# Reading a minibinder's interface with TsaE, swap by swap

Target, the tRNA threonylcarbamoyladenosine biosynthesis protein TsaE from Coriobacteriales: MSELRLKTASQPQTVALGRMLGGLLVPGDVLVLTGDLGAGKTQLTKGIAAGLGVQADVTSPTFTIEMVYEGTSMPLYHFDLYRLDDPEQLEDTGLFDVLDADGVCAIEWGEQFADQIGPARLDVYVTRLDDEAAPGEEPPREVRLVAHDARGEELVAALRAAQVR

Starting minibinder, 76 residues: MPGVRISATVEGDTVRIFLYSEDREALRAARRELRKALRLPLKSGRIRSFQTSPFLKGEEDGNKFYVVVIELELAR

The predicted pose of the binder on its target:
């Protein structure tokens, strides 16, 4: 299991990081996005969608559970599991119909269902660094990526290489 | 689809499809088939996106049933 920690100084940088990650994704990839409300998960997801070539305006599907968009070559399945509190409800979302299938799953608030989602995922943690904010400025974020399988390791390695450039 | 009732409303560029069943497995299967069917118009650009509700609970004449709502955004 490998891990990459990145810092972003602004929302545009968080979106740019998402775009870079989105450009690396292939059908079957699963991202589980974890972070407190306002941490930046949706901004990262907007970036990921842009990297996949999604043209529609991306918003969090907190109330409806799932939004489906078409990217350049594959769909994006954007889930928000915030309202769920037990695994039986997860089956009712249709998530398992699209995992490891024809597109990319971006799952906000999926950490509590990690066992049901399985190891074929990349965990992405977004944390506000409030103690590092200058007065009157938006705090930076830490984006921590944790791989659990060979595919996640490839993504971490590719993203790490892109950061050096 | 056996045991699944379907209705739809159209309001401007928005289509709402309602799937009803007393049988959760039948409802899951119907939603799976509808999601499959919607991928073609999504890929062609005839719909911009679609969204799916969780299973909602209802009751009619003492009978429990479930509803799923799929909302489509049509392209102009």

The site has two parts. Binder helix 1, rich in arginine, faces an acidic target surface that includes E88, E91, D92, D97 and D102. Binder strand 3 pairs backbone to backbone with the target strand running from E66 to E70, and the loop that follows it touches target I65 and D92.

Nothing here is measured: every structure and effect comes from a computational prediction. Each mutant is compared with the working design, the best so far, and all swaps are in the binder.

## 1. R24I+L42K

Q: In helix 1, R24 forms salt bridges with target E88 and D92, while L42 rests on target V68, Y69 and E70. What does R24I+L42K do?

A: The pair is predicted to be strongly deleterious, and the mutant cannot be placed reliably on the target. Isoleucine cannot form salt bridges, and lysine brings charge to a partly nonpolar patch. Either could be responsible, so the starting sequence remains the working design.

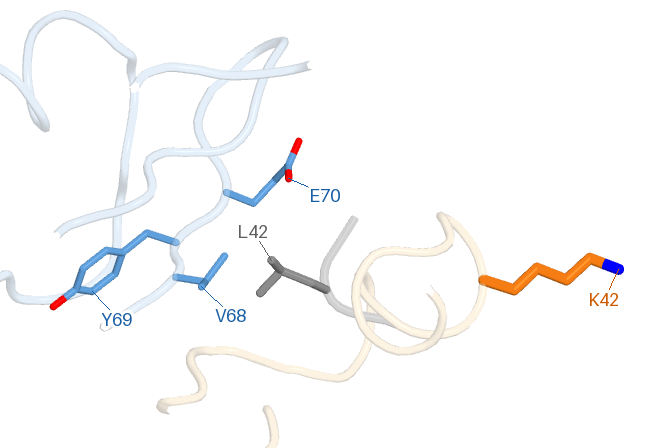
L42K near target V68, Y69 and E70, with the mutant overlaid on the earlier design's pose (old side chain gray, new one orange, target residues blue). The close-ups each come from a single predicted structure, whose polar contacts are dashed; the text counts only contacts that most of the models share.

## 2. R32H+Q51R

Q: Helix residue R32 packs against target D97 and pairs with its charge. Strand residue Q51 hydrogen-bonds to target T64 and touches T64 and M67. How does R32H+Q51R fare?

A: The predicted effect is neutral, and neither swap is kept. Both new side chains retain the packing but lose the polar bond. Binder R24 also loses its bridge to target E88, and binder R35 its contact with target V98. These interactions appear dispensable, unless the swaps offset each other.

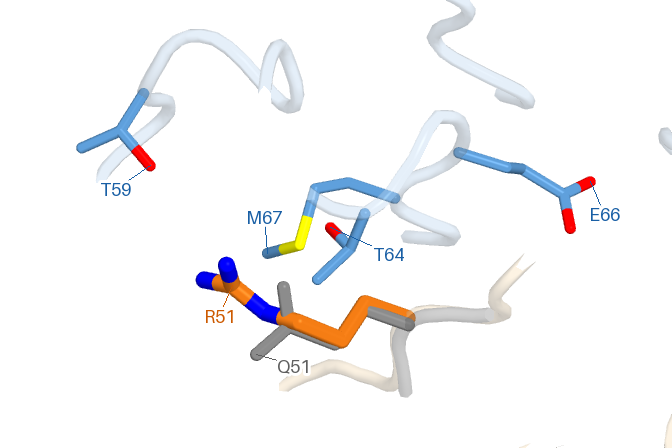
Q51R beside target T59, T64, E66 and M67.

## 3. F50I+F55V

Q: Strand residue F50 lies against target V68 and shares a backbone hydrogen bond with it. Loop residue F55 leans on target D92. What happens with F50I+F55V?

A: This mutant is also predicted to be neutral and is set aside. I50 preserves the contacts with target V68, while V55 still touches target D92 and adds a backbone hydrogen bond to it. With small gains and losses elsewhere, these branched hydrophobic residues seem adequate substitutes.

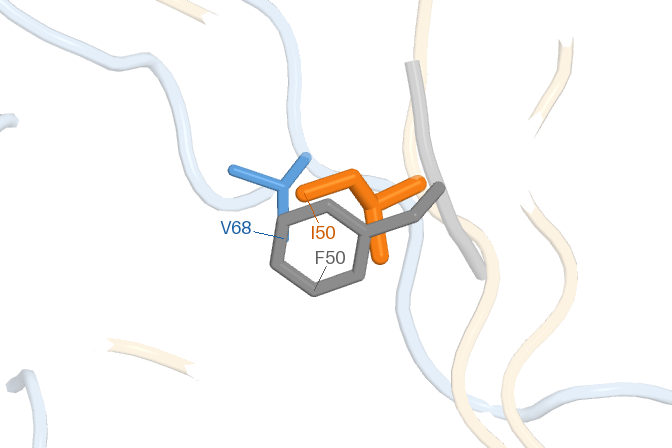
F50I next to target V68.

## 4. R48Q

Q: R48, in strand 3, only grazes target A56. Does R48Q make a difference?

A: The swap is predicted to be neutral and is not adopted. Glutamine is just as marginal a neighbour of target A56, so the position probably contributes little. The bridge from binder R24 to target E88 again disappears without evident cost.

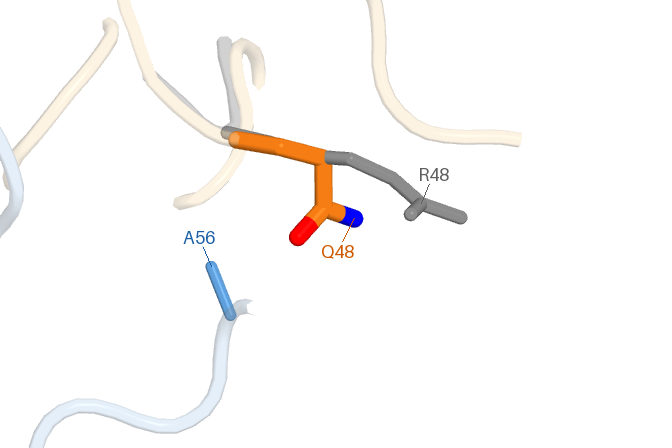
R48Q near target A56.

## 5. K43Y

Q: K43, in helix 1, lies against target E70. What should we expect from K43Y?

A: Tyrosine is predicted to be deleterious, leaving the binder's placement uncertain. A flexible, positive side chain may suit the neighbouring glutamate better than a rigid ring does, even without a salt bridge.

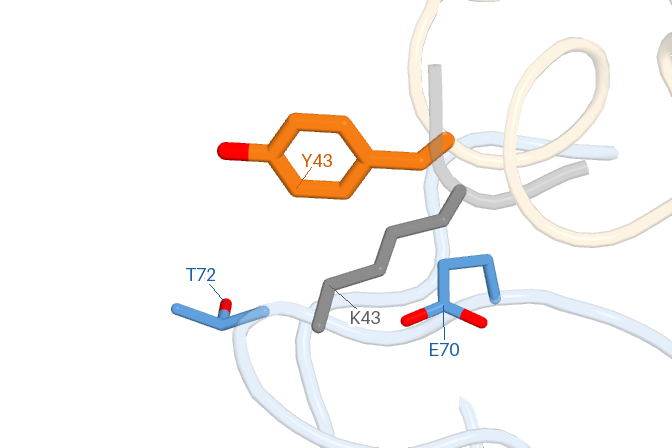
K43Y with target E70 and T72.

## 6. Q51F

Q: Q51 sits against target T64 and M67, with a hydrogen bond to T64. How is Q51F received?

A: The prediction is strongly deleterious, with no dependable binding arrangement. The missing hydrogen bond is unlikely to be the whole reason, since arginine loses it too in neutral mutant 2. The position may need a flexible, polar side chain.

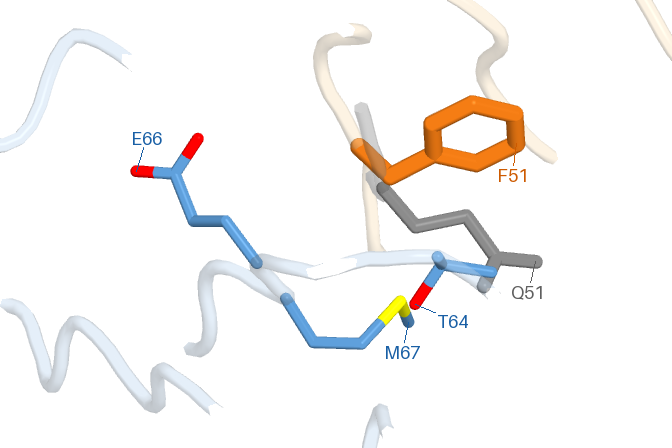
Q51F among target T64, E66 and M67.

## 7. R31E

Q: R31, in helix 1, hydrogen-bonds to the backbone of target D92 and packs against target T93. What follows from R31E?

A: Reversing the charge is predicted to be deleterious, and no clear complex emerges. Glutamate cannot donate a hydrogen bond to a backbone carbonyl, and target E91 and D92 would probably repel it.

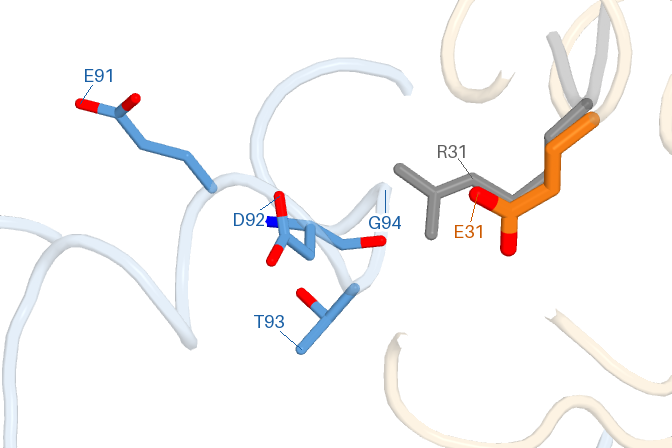
R31E facing target E91, D92, T93 and G94.

## 8. R24Q

Q: R24 bridges to target E88 and D92. What is the effect of R24Q, which stays polar but has no charge?

A: It is predicted to be deleterious, and the binding position becomes doubtful. Earlier mutants tolerate losing the bridge to target E88, so the bridge to D92, or simply positive charge near these acids, is probably what counts.

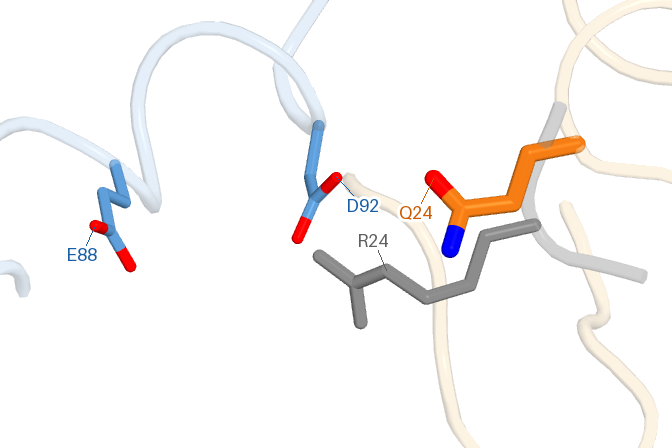
R24Q opposite target E88 and D92.

## 9. S49A+F55W

Q: Strand residue S49 touches target Y69, and F55 rests on target D92. Where does S49A+F55W leave us?

A: About where we were: the pair is predicted to be neutral and is not retained. A49 still touches target Y69, suggesting that the serine hydroxyl is unnecessary. W55 stays against target D92 and adds a hydrogen bond to its backbone, with no apparent net gain.

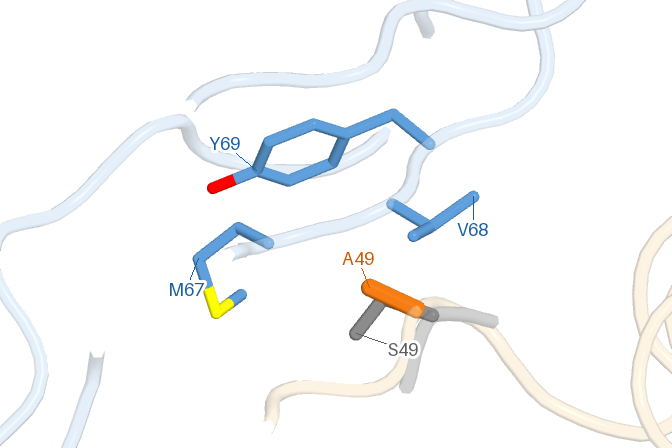
S49A beside target M67, V68 and Y69.

## 10. R24I+F50L

Q: R24 pairs with target E88 and D92, and F50 covers target V68. How does R24I+F50L turn out?

A: A strongly deleterious effect is predicted, without a trustworthy model of the complex. Both mutants containing R24I fare very poorly, consistent with a need for charge there, but neither tests that swap alone.

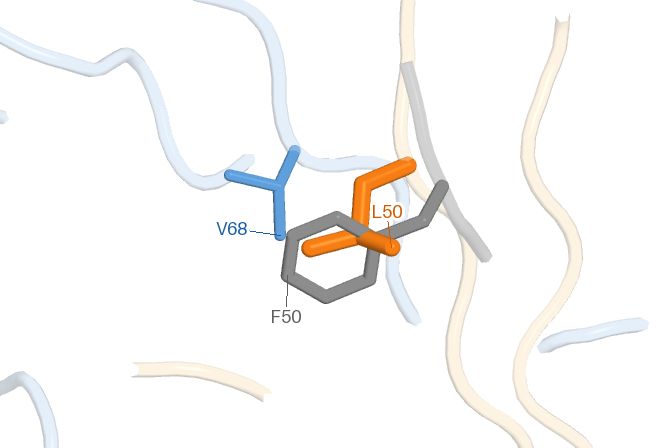
F50L near target V68.

## 11. F55K

Q: The F55 ring lies against target D92. What does F55K do beside this acid?

A: Despite the complementary charge, lysine is predicted to be deleterious, and the binder finds no well-defined position. Since valine and tryptophan are tolerated in paired swaps, nonpolar surface seems more useful here than charge.

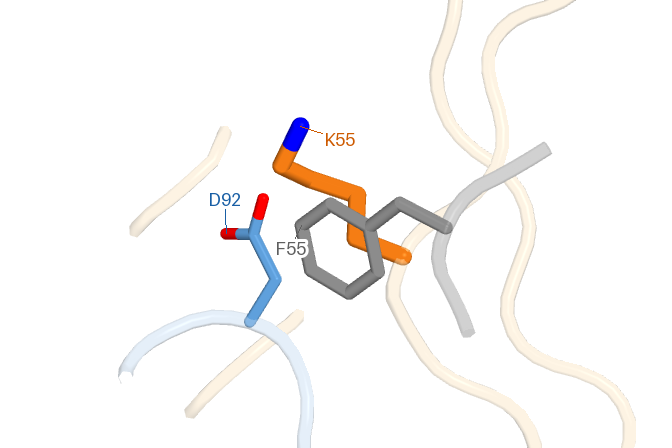
F55K next to target D92.

## 12. F50L

Q: F50 meets target V68 through both side chain and backbone. What does F50L do by itself?

A: The single swap is predicted to be deleterious, again with uncertain placement. The drop is smaller than in mutant 10, suggesting that R24I adds harm there. Isoleucine is tolerated in mutant 3, perhaps because its β-branched shape favors a strand, though the contacts do not settle this.

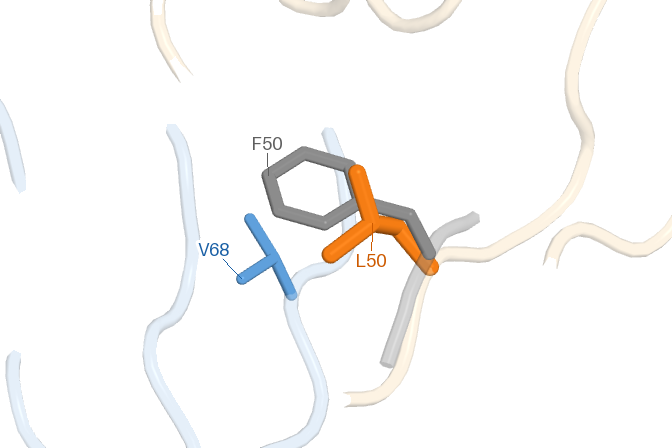
F50L alongside target V68.

## 13. R31Q

Q: R31 reaches the backbone of target D92 and rests on target T93. What about R31Q?

A: Glutamine is predicted to be strongly beneficial, and this mutant becomes the working design. Q31 keeps the hydrogen bond but no longer packs on target T93. Binder R28 gains packing against target E91 and a hydrogen bond to the backbone of target E88. The gain comes even though binder E25 approaches the like-charged target E91 and binder R35 leaves target V98.

A shorter, neutral donor may let the helix settle better among its arginines. Glutamate is similar in size but is negative and no donor, which would explain mutant 7.

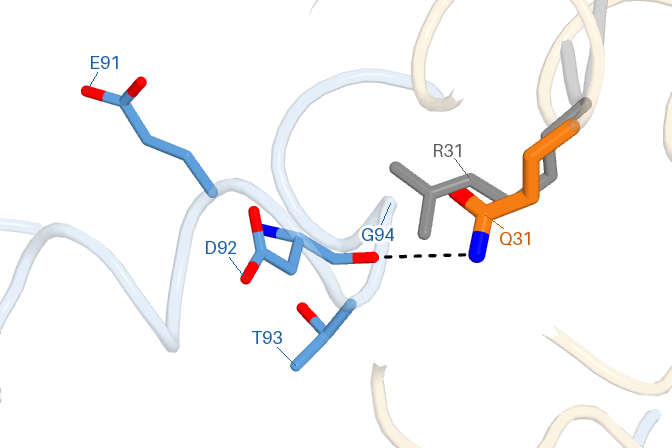
R31Q facing target E91, D92, T93 and G94.

## 14. T52V

Q: In the working design, strand residue T52 makes backbone hydrogen bonds with target I65 and E66, and its side chain also bonds to E66. How does T52V compare?

A: Here valine is predicted to be deleterious and is not kept. The backbone pairing survives, but the side-chain bond is gone, a plausible cost in this setting. Binder R35 also shifts from target G94 and D97 to the backbone of target T93.

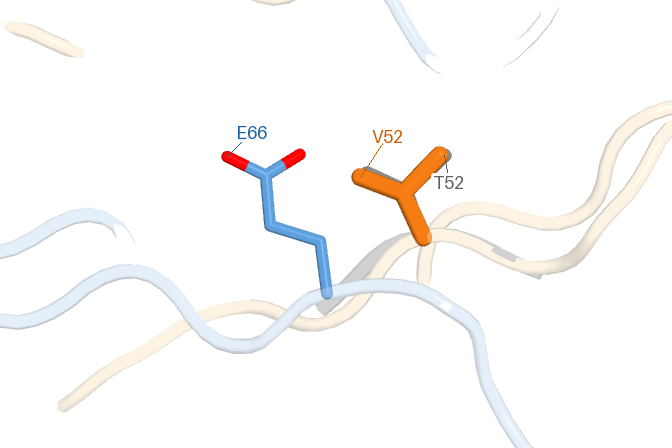
T52V beside target E66.

## 15. F55Q

Q: F55 still leans on target D92. What comes of F55Q?

A: The swap is predicted to be deleterious. Q55 still touches target D92, but binder R28 loses its hydrogen bond to the backbone of target E88, and binder E25 moves away from target E91. As with lysine, a polar side chain seems a poor replacement for hydrophobic packing.

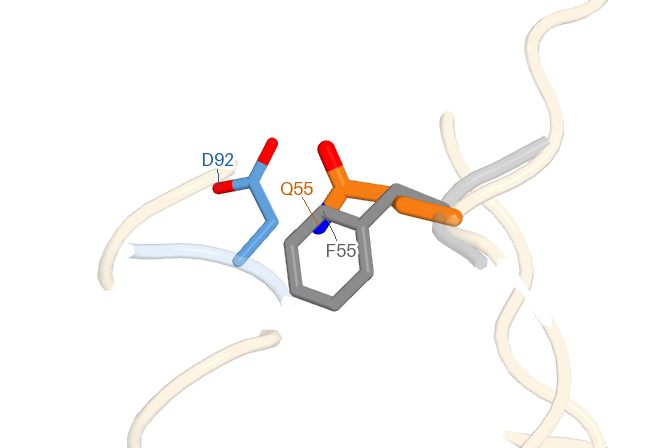
Q55 replacing F55 next to target D92.

## 16. F50Y

Q: F50 packs against target V68 and pairs with its backbone. What does the added hydroxyl of F50Y do?

A: It is predicted to be beneficial, and Y50 joins Q31 in the working design. The contacts with target V68 are unchanged, so they do not explain the gain. Binder R35 regains target V98 and shifts from target G94 and D97 to T93. That shift also occurs in mutant 14, so it is unlikely to decide either outcome.

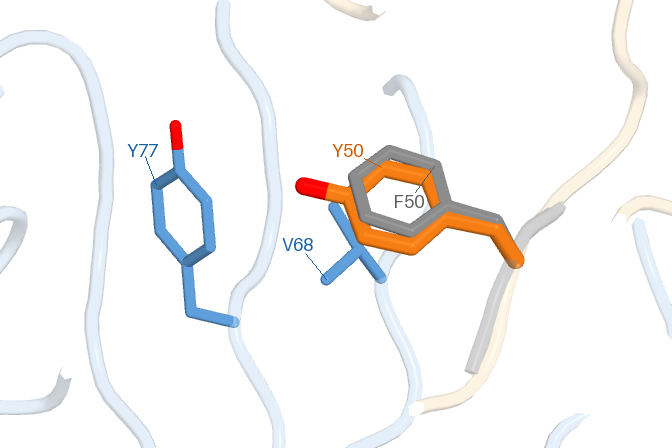
F50Y with target V68 and Y77.

## 17. S49Y+T52V

Q: S49 touches target Y69, while T52 bonds to the backbone of target I65 and E66 and to E66 through its hydroxyl. What is the result of S49Y+T52V?

A: Together the swaps are predicted to be beneficial, and both enter the working design. Y49 spreads across target A56, M67 and Y69. V52 packs against target E66 and keeps that backbone bond, losing the others.

The broader reach of Y49 is a likely explanation, given the poor showing of T52V in mutant 14. However, S49Y is not tested alone, and Y50 is now present, so the credit belongs to the pair.

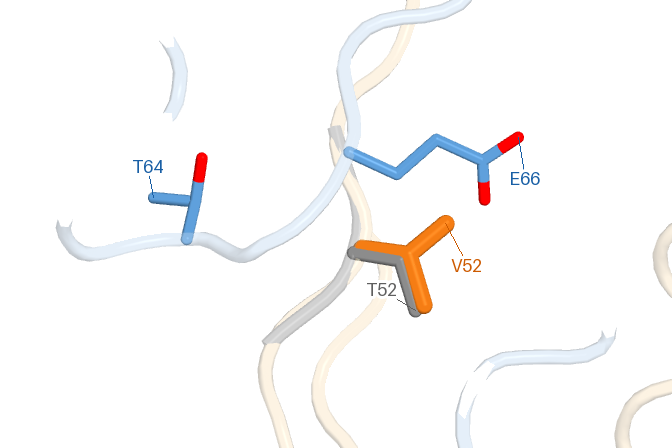
T52V near target T64 and E66.

## 18. Y50M

Q: Y50 lies against target V68 and hydrogen-bonds with its backbone. How does Y50M perform?

A: Methionine is predicted to be deleterious, so tyrosine stays. M50 retains the contacts with target V68, but binder L42 slides from target Y69 and E70 to V68, and binder Y49 loses target A56. The rigid ring may help hold its neighbours in place.

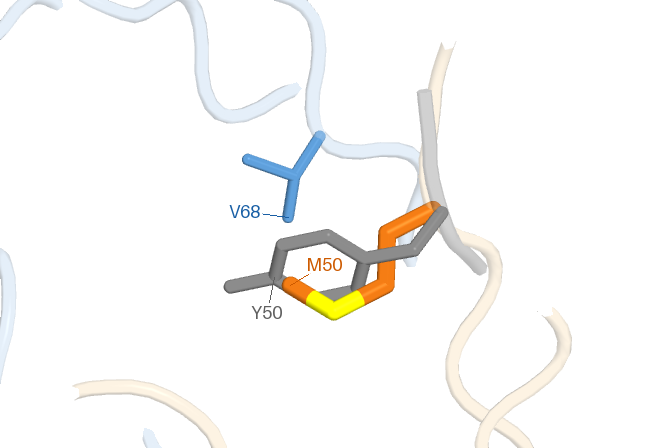
Y50M next to target V68.

## What this target wants from a binder

The best design is mutant 17, carrying R31Q+S49Y+F50Y+T52V. It is predicted to be far better than the start, with a confidently modelled interface.

Final sequence: MPGVRISATVEGDTVRIFLYSEDREALRAAQRELRKALRLPLKSGRIRYYQVSPFLKGEEDGNKFYVVVIELELAR

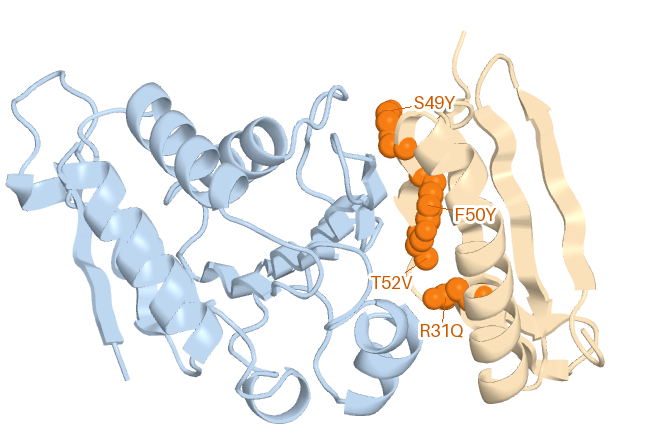
The whole final complex, with the target pale blue, the binder pale orange and the side chains that differ from the start as orange spheres.

Along binder helix 1, the predictions favor positive charge facing the target's acids, notably R24 at target D92 and K43 beside target E70. Binder R28, R32, R35 and R39 also form salt bridges, though only R32 is varied and its bridge seems optional. Position 31 does best with glutamine, a neutral donor to the backbone of target D92.

Along binder strand 3, they favor backbone pairing with target E66 and V68, tyrosine at 50 and a flexible, polar residue at 51. Tyrosine at 49 and valine at 52 are supported as a pair. Loop position 55 prefers a hydrophobic side chain against target D92.

The predictions argue against removing the charge at binder position 24, placing an acid at 31, or introducing tyrosine at 43 or phenylalanine at 51. They also disfavor leucine or methionine at 50, and lysine or glutamine at 55.